# A minibinder against Mytilus apolipoprotein D

The surface under review on apolipoprotein D from Mytilus combines strands and loops. It takes in a leucine- and serine-rich stretch near the N-terminus, along with aromatic, aliphatic and polar side chains from further along the chain.

Target sequence, possibly one domain of the protein: MVYSNTYSLLCVLSLIGSSYSQVISKGKCPDVKVVSDFKLPSYLGDWYEIYKFKADFENGQSCIHANYQKKANGHIQVYNRGQTADGKITSAIGDGYNPDPNEPAKLAIKFSPIAPYGKYWVLDTDYTSYSLVYSCTDLFSVTHVEFAWILSRQRTLDAAISSRLFNIMKSYNIDTSNFSSENQTDCKNLF

Starting minibinder, 64 residues: MRTADRSLDVDGIHYDLTIVFDDDDPSKAAVLYSARDADGNALSMMFEAPASVDGDTVTVRLDF

Folding the sequences together gives this model.
């Protein structure tokens, strides 16, 4: 089945004013090592966001949670939920898969049927407590944009674990000062 | 490196845009964008589109 949703929006944008919303750095994306022998079945289930780099698509949310379940076609059902400042529940139902079987920890994820896939690279996980996820895209020859998440199976994470994951990122020269903590308190939804 | 943030709403879809200017070619930029619906649900992750710069104007085509 072919579904075309090629909606093109031509935008003419004024250059008056400036601000910063995404983590954008000089240089090319770092060469990062992902989990060896990644075991997707052990990675499925619930993950809570504990730390992240700024991501506009999660802006203004708290209690951010992802659920991953296997689909009959071998893909991953992605069910993300969060909470707005006024207590409203957000949700996105998407899809994930592994585009290169030789790189099983390099997943691709989308939040809706019509969106393109984005990168989801698992740098480290023990499957039962934590995950370190990275996404990096080169812009031009000397600039990149990056996202990072530290996920936990619980709404909290042992500080020794988060410290070790920060050190993994530092070993790649990724600026860990861009991590901010995600609010996992006073959550109205039961994920 | 120079950036600018913009947003727009088209047909109930909210787009967040970050314009990243090429330090080496003043006629070039990239636009990083993401989309959310009217209820705040994420419709996409961050994606990029090439853009052109002419004076104070940036032109980009966003595809879905």
């Amino acid at each position: 089945m072919v579904y075309s949703n090629t909606y093109s929006l031509l935008c003419v944008l004024s250059l008056i004013g400036s601000s910063y919303s995404q983590v954008i750095s000089k240089g090319k994306c770092p060469d990062v090592k992902v989990v060896s022998d990644f075991k997707l079945p052990s990675y499925l289930g619930d993950w809570y966001e504990i730390y992240k780099f700024k991501a506009d698509f999660e802006n203004g949310q708290s209690c951010i949670h992802a659920n991953y379940q296997k689909k009959a076609n071998g893909h991953i059902q992605v069910y993300n939920r969060g909470q707005t400042a006024d207590g409203k529940i957000t949700s996105a139902i998407g899809d994930g898969y592994n585009p290169d079987p030789n790189e099983p920890a390099k997943l691709a994820i989308k939040f809706s049927p019509i969106a393109p896939y984005g990168k989801y690279w698992v740098l480290d996980t023990d499957y039962t407590s934590y995950s370190l996820v990275y996404s990096c895209t080169d812009l031009f020859s000397v600039t990149h944009v990056e996202f990072a998440w530290i996920l936990s199976r619980q709404r909290t994470l042992d500080a020794a674990i988060s410290s070790r994951l920060f050190n993994i990122m530092k070993s790649y020269n990724i600026d860990t000062s861009n991590f901010s903590s995600e609010n996992q308190t006073d959550c109205k939804n039961l994920f | 490196m120079r950036t600018a943030d913009r947003s727009l709403d088209v047909d109930g879809i909210h787009y967040d845009l970050t314009i990243v200017f090429d330090d080496d070619d003043p006629s070039k930029a990239a636009v990083l964008y993401s989309a959310r619906d009217a209820d705040g649900n994420a419709l996409s992750m961050m994606f990029e589109a090439p853009a052109s710069v002419d004076g104070d104007t940036v032109t980009v085509r966003l595809d879905f």

All structures and binding effects described here are computed, and nothing has been measured. Each mutant is made from the baseline, meaning the best design so far.

## Strands 6 and 4 and the loop before strand 4

Mutating binder Leu62 to Phe has no expected effect on affinity. The starting design cannot be placed reliably on the target, and neither can this strand 6 mutant, so there are no contacts to compare. Leu62 stays.

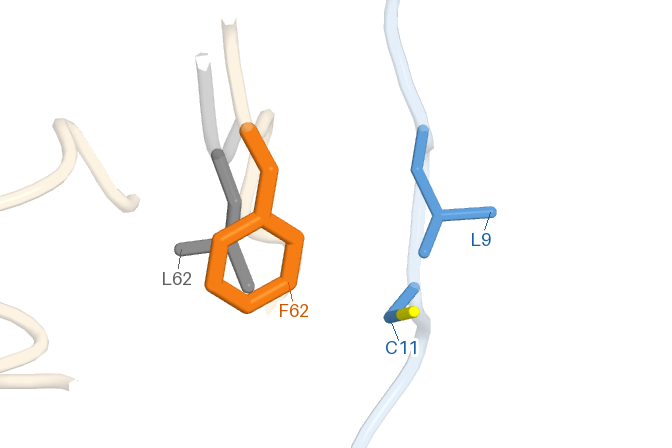
Binder Leu62 to Phe near target Leu9 and Cys11, with the old side chain gray, the new one orange and target residues blue. Dashes in these pictures mark polar contacts in a single prediction; some don't hold up in repeat predictions, and the text doesn't count them.

Predicted binding is about the same with binder Phe47 to Tyr. Adding a hydroxyl to this strand 4 ring leaves the binder's placement unresolved, and Phe47 stays.

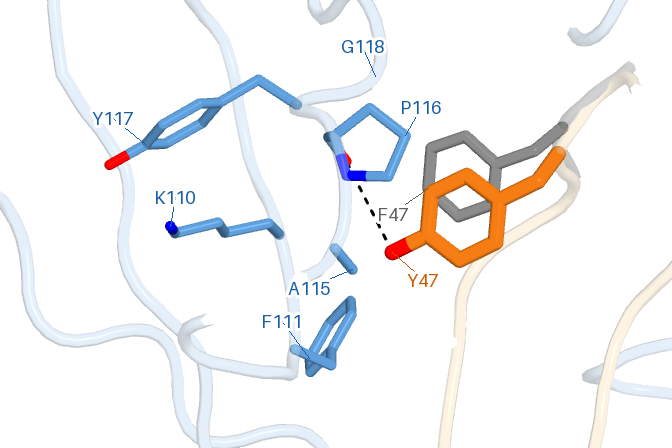
Binder Phe47 to Tyr near target Phe111, Ala115, Pro116 and Tyr117.

Bearing Ser44 to Val, the binder is predicted to bind more strongly. It now takes a defined position, with this loop valine against target Ala115. Replacing a hydroxyl with a branched hydrocarbon plausibly suits that small nonpolar patch. Val44 enters the baseline.

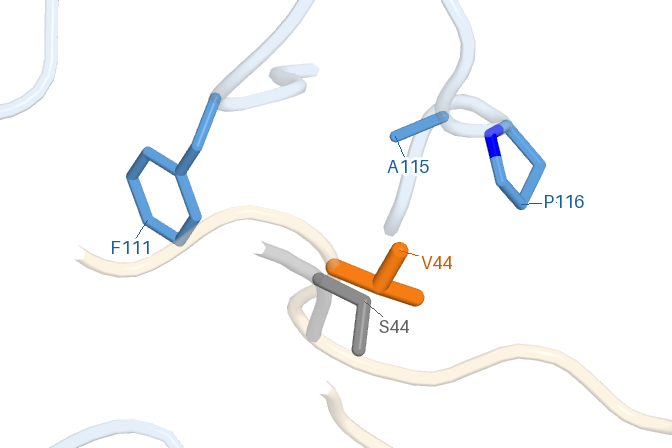
Binder Ser44 to Val near target Phe111, Ala115 and Pro116.

## Strand 1 and the sheet face

No effect on affinity is expected from binder Ala4 to Glu. The strand 1 alanine makes no lasting contact, and glutamate only grazes target Leu15, which offers a carboxylate no partner. Ala4 stays.

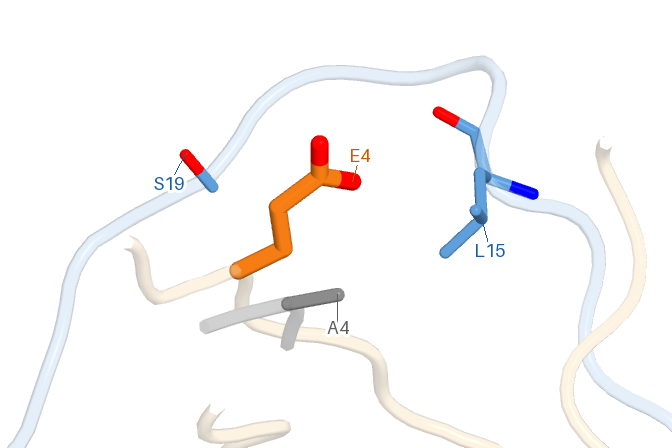
Binder Ala4 to Glu near target Leu15 and Ser19.

With binder Thr3 to Val, Ala30 to Val and Glu48 to Ile together, predicted binding improves. On strand 1, Thr3 only brushes target Ile24, whereas valine rests against target Tyr20 and Ile24. On strand 3, Val30 keeps alanine's contact with target Phe140 and adds Leu139. On strand 4, Ile48 removes a charge beside target Leu139 and also reaches Thr137.

The binder shifts, bringing its Leu8 onto target Tyr7 and Leu9 while its Arg36 loses a hydrogen bond to the backbone of target Asn59. Better hydrophobic matching is a likely reason for the gain, though no single mutation can be credited. All three are carried forward.

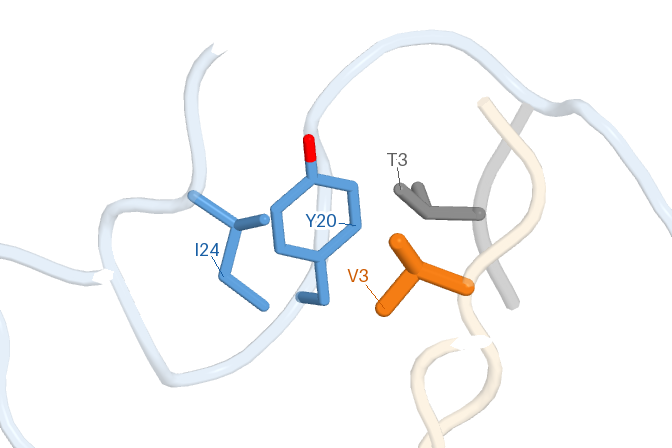
Binder Thr3 to Val near target Tyr20 and Ile24.

## The loops and the strand 6 edge

Bearing Asn41 to Tyr, Ile48 to Ser and Phe64 to Trp, the binder is predicted to bind far less strongly. In the baseline, loop residue Asn41 hydrogen-bonds to target Ser91, Ile48 covers target Thr137 and Leu139, and terminal Phe64 lies against target Tyr3 and pairs with its backbone. The mutant has no reliable placement, so the damage cannot be traced to one site. It is dropped.

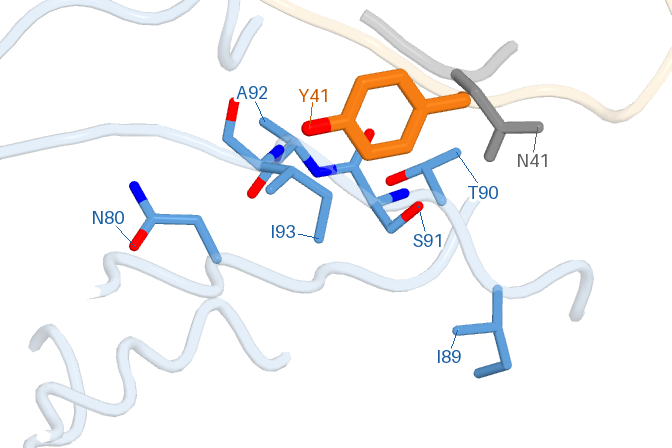
Binder Asn41 to Tyr, overlaid on the earlier design's pose, near target Thr90, Ser91 and Ala92.

The predicted effect of binder Arg2 to Trp, Leu43 to Phe and Asp56 to Tyr is strongly detrimental. In the baseline, Arg2 on strand 1 meets target Leu13. In the loops, Leu43 skims target Phe111 and Ser112, while binder Asp56 touches target Leu10 and pairs with the backbone of target Cys11. The aromatic replacements may be too bulky, but the mutant yields no dependable complex to check. None is kept.

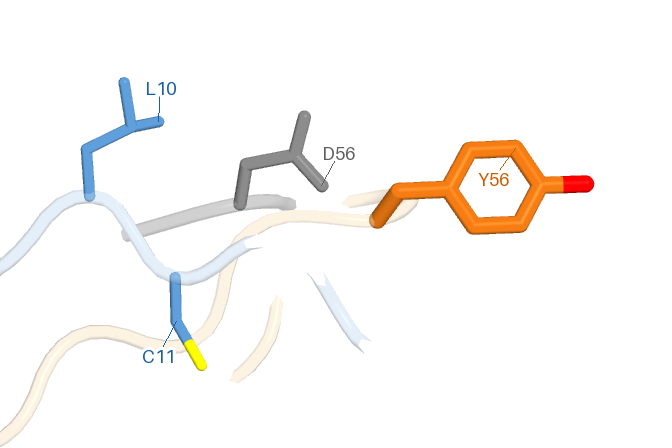
Binder Asp56 to Tyr, overlaid on the earlier design's pose, near target Leu10 and Cys11.

Under binder Val3 to Thr, Val58 to Tyr and Phe64 to Glu, modelled binding is impaired. Threonine loosens the contact with target Tyr20 and Ile24, and Glu64 loses hold of target Tyr3. On strand 6, position 58 switches backbone partner from target Leu9 to Leu13, and the tyrosine lies along target Leu13, Ser14 and Leu15. That new packing apparently fails to offset the losses. The baseline stands.

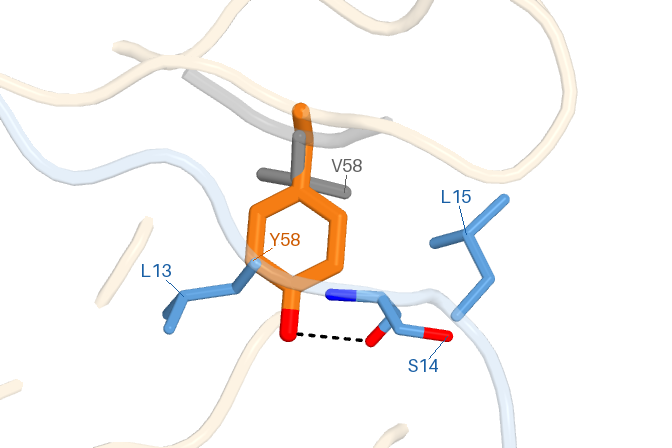
Binder Val58 to Tyr near target Leu13, Ser14 and Leu15, with the old binder overlaid on the new pose.

Bearing Ala29 to Pro, the binder is expected to bind more strongly. The loop alanine grazes target Phe140 and proline makes no steady contact, so the benefit is probably indirect, perhaps through a stiffer loop. The binder shifts: its Val20 reaches target Phe140 and its Asp5 hydrogen-bonds to the backbone of target Tyr20, although its Ser34 loses a bond to target Asp56. Pro29 joins the baseline.

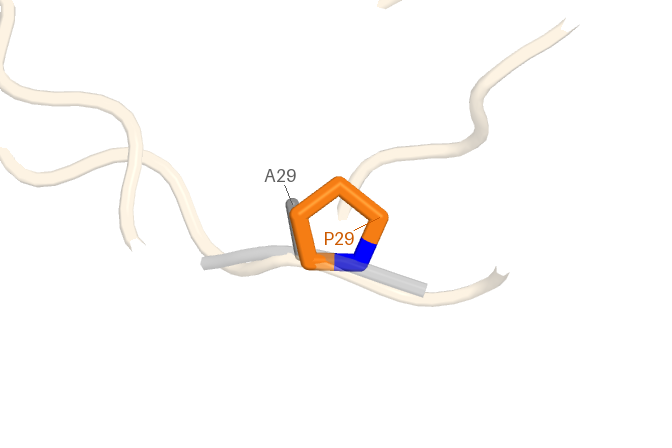
Binder Ala29 to Pro, with the old binder overlaid on the new pose and no target residue close enough to draw.

The computed effect of binder Val58 to Arg on affinity is detrimental. In the shifted baseline, valine pairs with the backbone of target Leu13 and sits against target Leu15. Arginine keeps the backbone bond but loses the side-chain contact, and binder Asp5 lets go of target Ser21. These losses seem to outweigh new strand 1 contacts with target Leu15 and Ile16. Val58 stays.

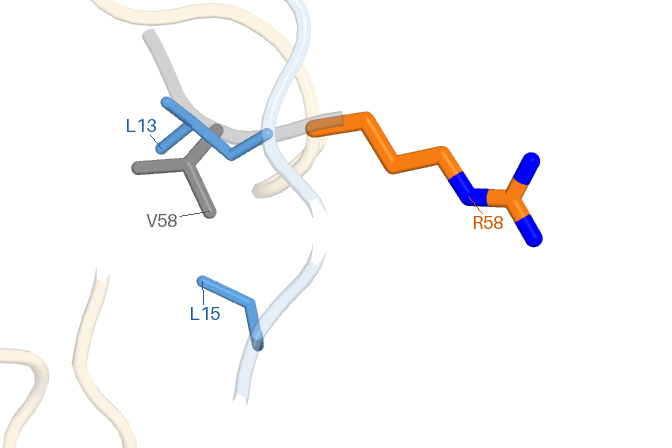
Binder Val58 to Arg near target Leu13 and Leu15.

Under binder Asn41 to Pro, predicted binding is severely impaired. Asparagine touches target Ser91 and hydrogen-bonds to its backbone, whereas the proline mutant cannot be placed with confidence. Proline cannot donate a hydrogen bond and restricts the loop's shape, and either could explain the loss. Asn41 stays.

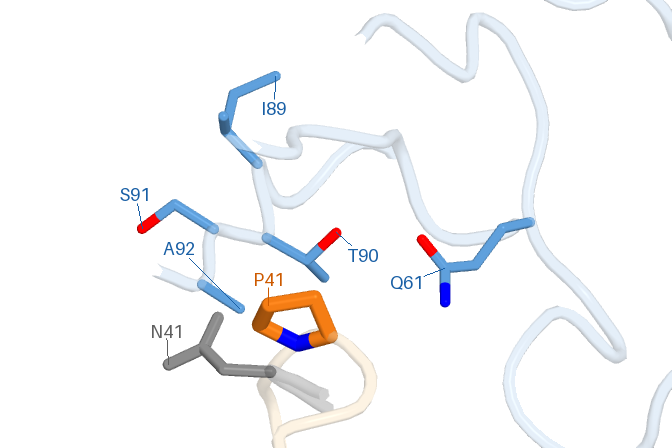
Binder Asn41 to Pro near target Thr90, Ser91 and Ala92.

Bearing Phe47 to Met, Val53 to Leu and Thr59 to Ser, the binder has about the same predicted affinity. Methionine keeps phenylalanine's contact with target Pro116, and either side chain at position 53, on strand 5, only skims target Leu15. On strand 6, position 59 trades packing against target Leu10 for glancing contact with Cys11 and Val12. These conservative exchanges are not adopted.

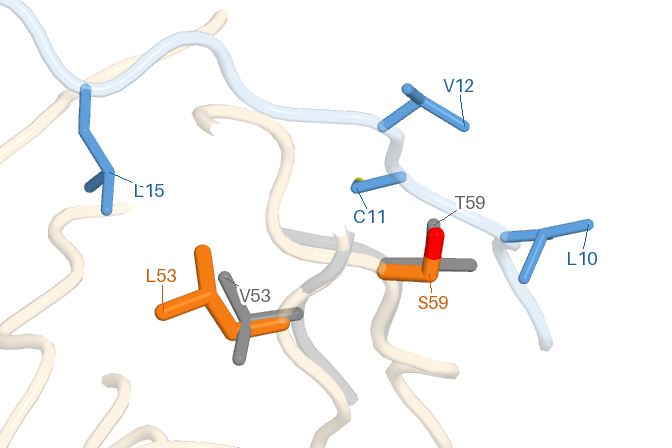
Binder Thr59 to Ser and Val53 to Leu near target Leu10, Cys11, Val12 and Leu15.

## The target's aromatic patch

The expected effect of binder Met45 to Gln is beneficial. The loop methionine contacts target Phe57, Phe111, Phe147 and Trp149, while glutamine keeps only Phe57 and Phe111, so local packing does not explain the gain. It may come from hydrogen bonds that appear elsewhere, from binder Asp5 to target Ser19 and from binder Ser34 to target Asp56, even as binder Arg36 loses contacts. Gln45 is carried forward.

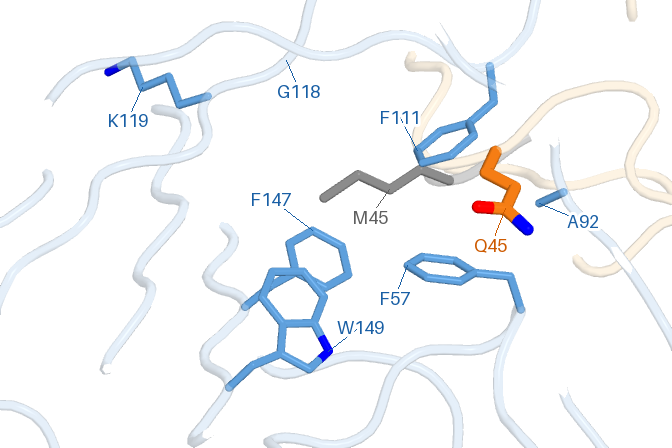
Binder Met45 to Gln near target Phe57, Phe111, Phe147 and Trp149.

## Strands 1 and 3

With binder Ala4 to Glu on this baseline, predicted binding is impaired. Glutamate again just brushes target Leu15 where alanine has no steady contact, but now binder Asp5 loses packing with target Ser19, and binder Phe47 with target Ile114. The same mutation is neutral on the earlier baseline, so its cost seems to depend on the surrounding interface. Ala4 stays.

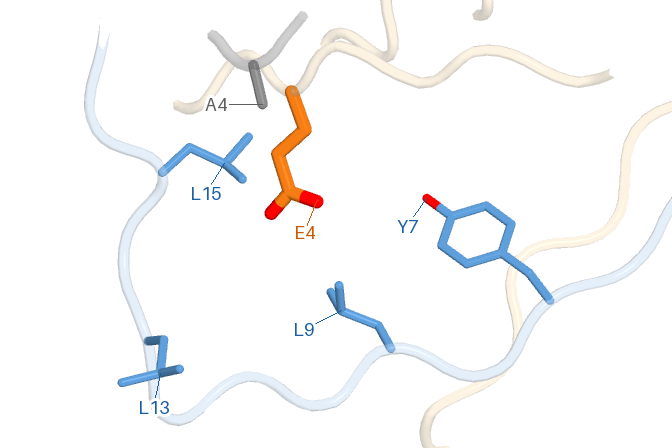
Binder Ala4 to Glu near target Tyr7, Leu9, Leu13 and Leu15.

Bearing Asp5 to Asn, the binder is predicted to bind less strongly. Aspartate hydrogen-bonds to target Ser19, Ser21 and the backbone of Tyr20, while asparagine merely grazes them. The side chains are similar in size, which suggests that this target loop prefers a carboxylate as its hydrogen-bond acceptor. Asp5 stays.

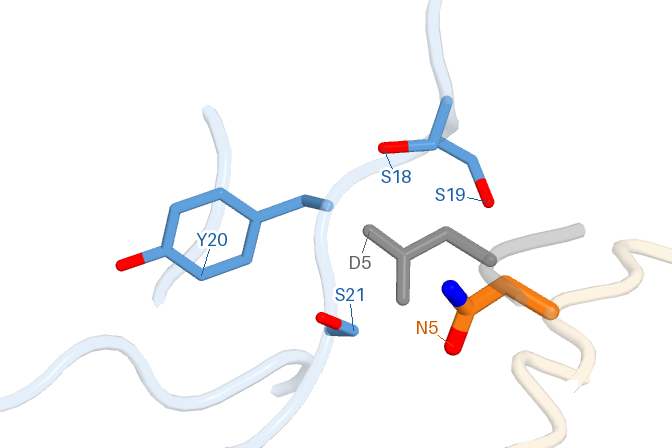
Binder Asp5 to Asn near target Ser18, Ser19, Tyr20 and Ser21.

The modelled effect of binder Arg2 to Pro, Leu32 to Ile and Leu43 to Ile is strongly detrimental. Pro2 loses a faint contact with target Leu15. The isoleucines keep the leucines' partners: target Leu139 and Val145 for position 32 on strand 3 and, marginally, target Phe111 and Ser112 for position 43. Such small changes hardly explain the drop. Proline may distort strand 1, and hydrogen bonds to target Asp56 and Ser91 disappear, but no mutation is isolated. None is kept.

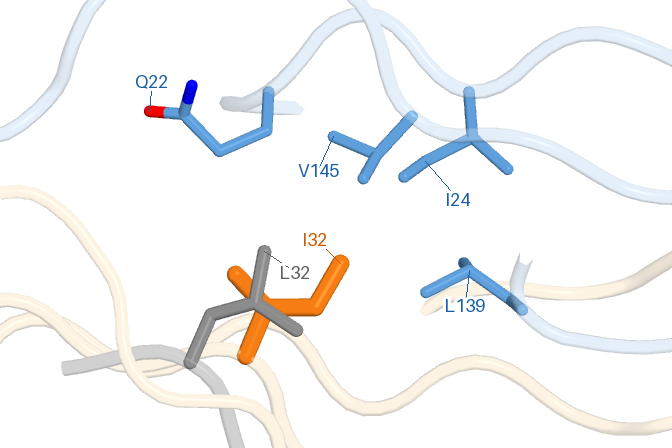
Binder Leu32 to Ile near target Gln22, Ile24, Leu139 and Val145.

## The whole interface

The best design carries Thr3 to Val, Ala29 to Pro, Ala30 to Val, Ser44 to Val, Met45 to Gln and Glu48 to Ile. Its interface is modelled with confidence, and its predicted binding is far better than that of the starting design.

Final sequence: MRVADRSLDVDGIHYDLTIVFDDDDPSKPVVLYSARDADGNALVQMFIAPASVDGDTVTVRLDF

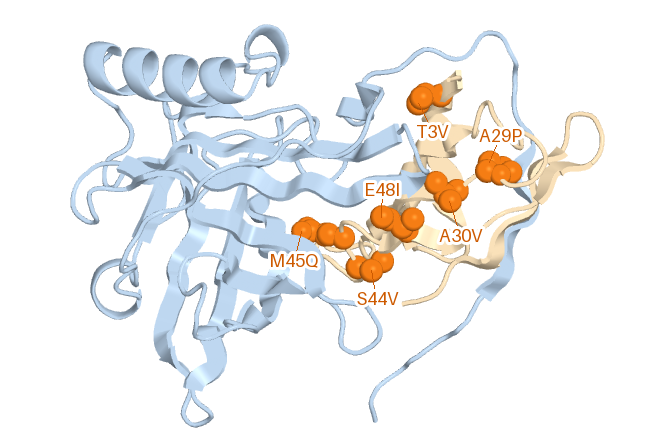
The final complex, with the target pale blue, the binder pale orange and side chains that differ from the start as orange spheres.

The predictions favor an aliphatic sheet face, with binder Val3, Val20, Val30, Leu32 and Ile48 covering the patch around target Ile24, Leu139 and Phe140. Support for these residues comes from contacts and combined mutations. Single mutations support valine at binder position 44, which ends up against target Ser112, as well as proline at 29, glutamine at 45 beside target Phe57 and Phe111, and valine over arginine at 58. Binder Phe47 covers target Ile114 to Pro116, where methionine also appears tolerated.

The favored polar contacts are a carboxylate at binder position 5 for target Ser19 to Ser21, asparagine at 41 for target Ser91 and, judging from contacts alone, serine at 34 for target Asp56. In the binder, the predictions argue against replacing Asp5 with its amide, putting proline at 41 or, in the final arrangement, putting glutamate at 4. With less certainty about the individual culprits, they also disfavor bulky aromatics in place of loop residues 41, 43 and 56, proline in strand 1, and polar replacements for Val3, Ile48 or Phe64.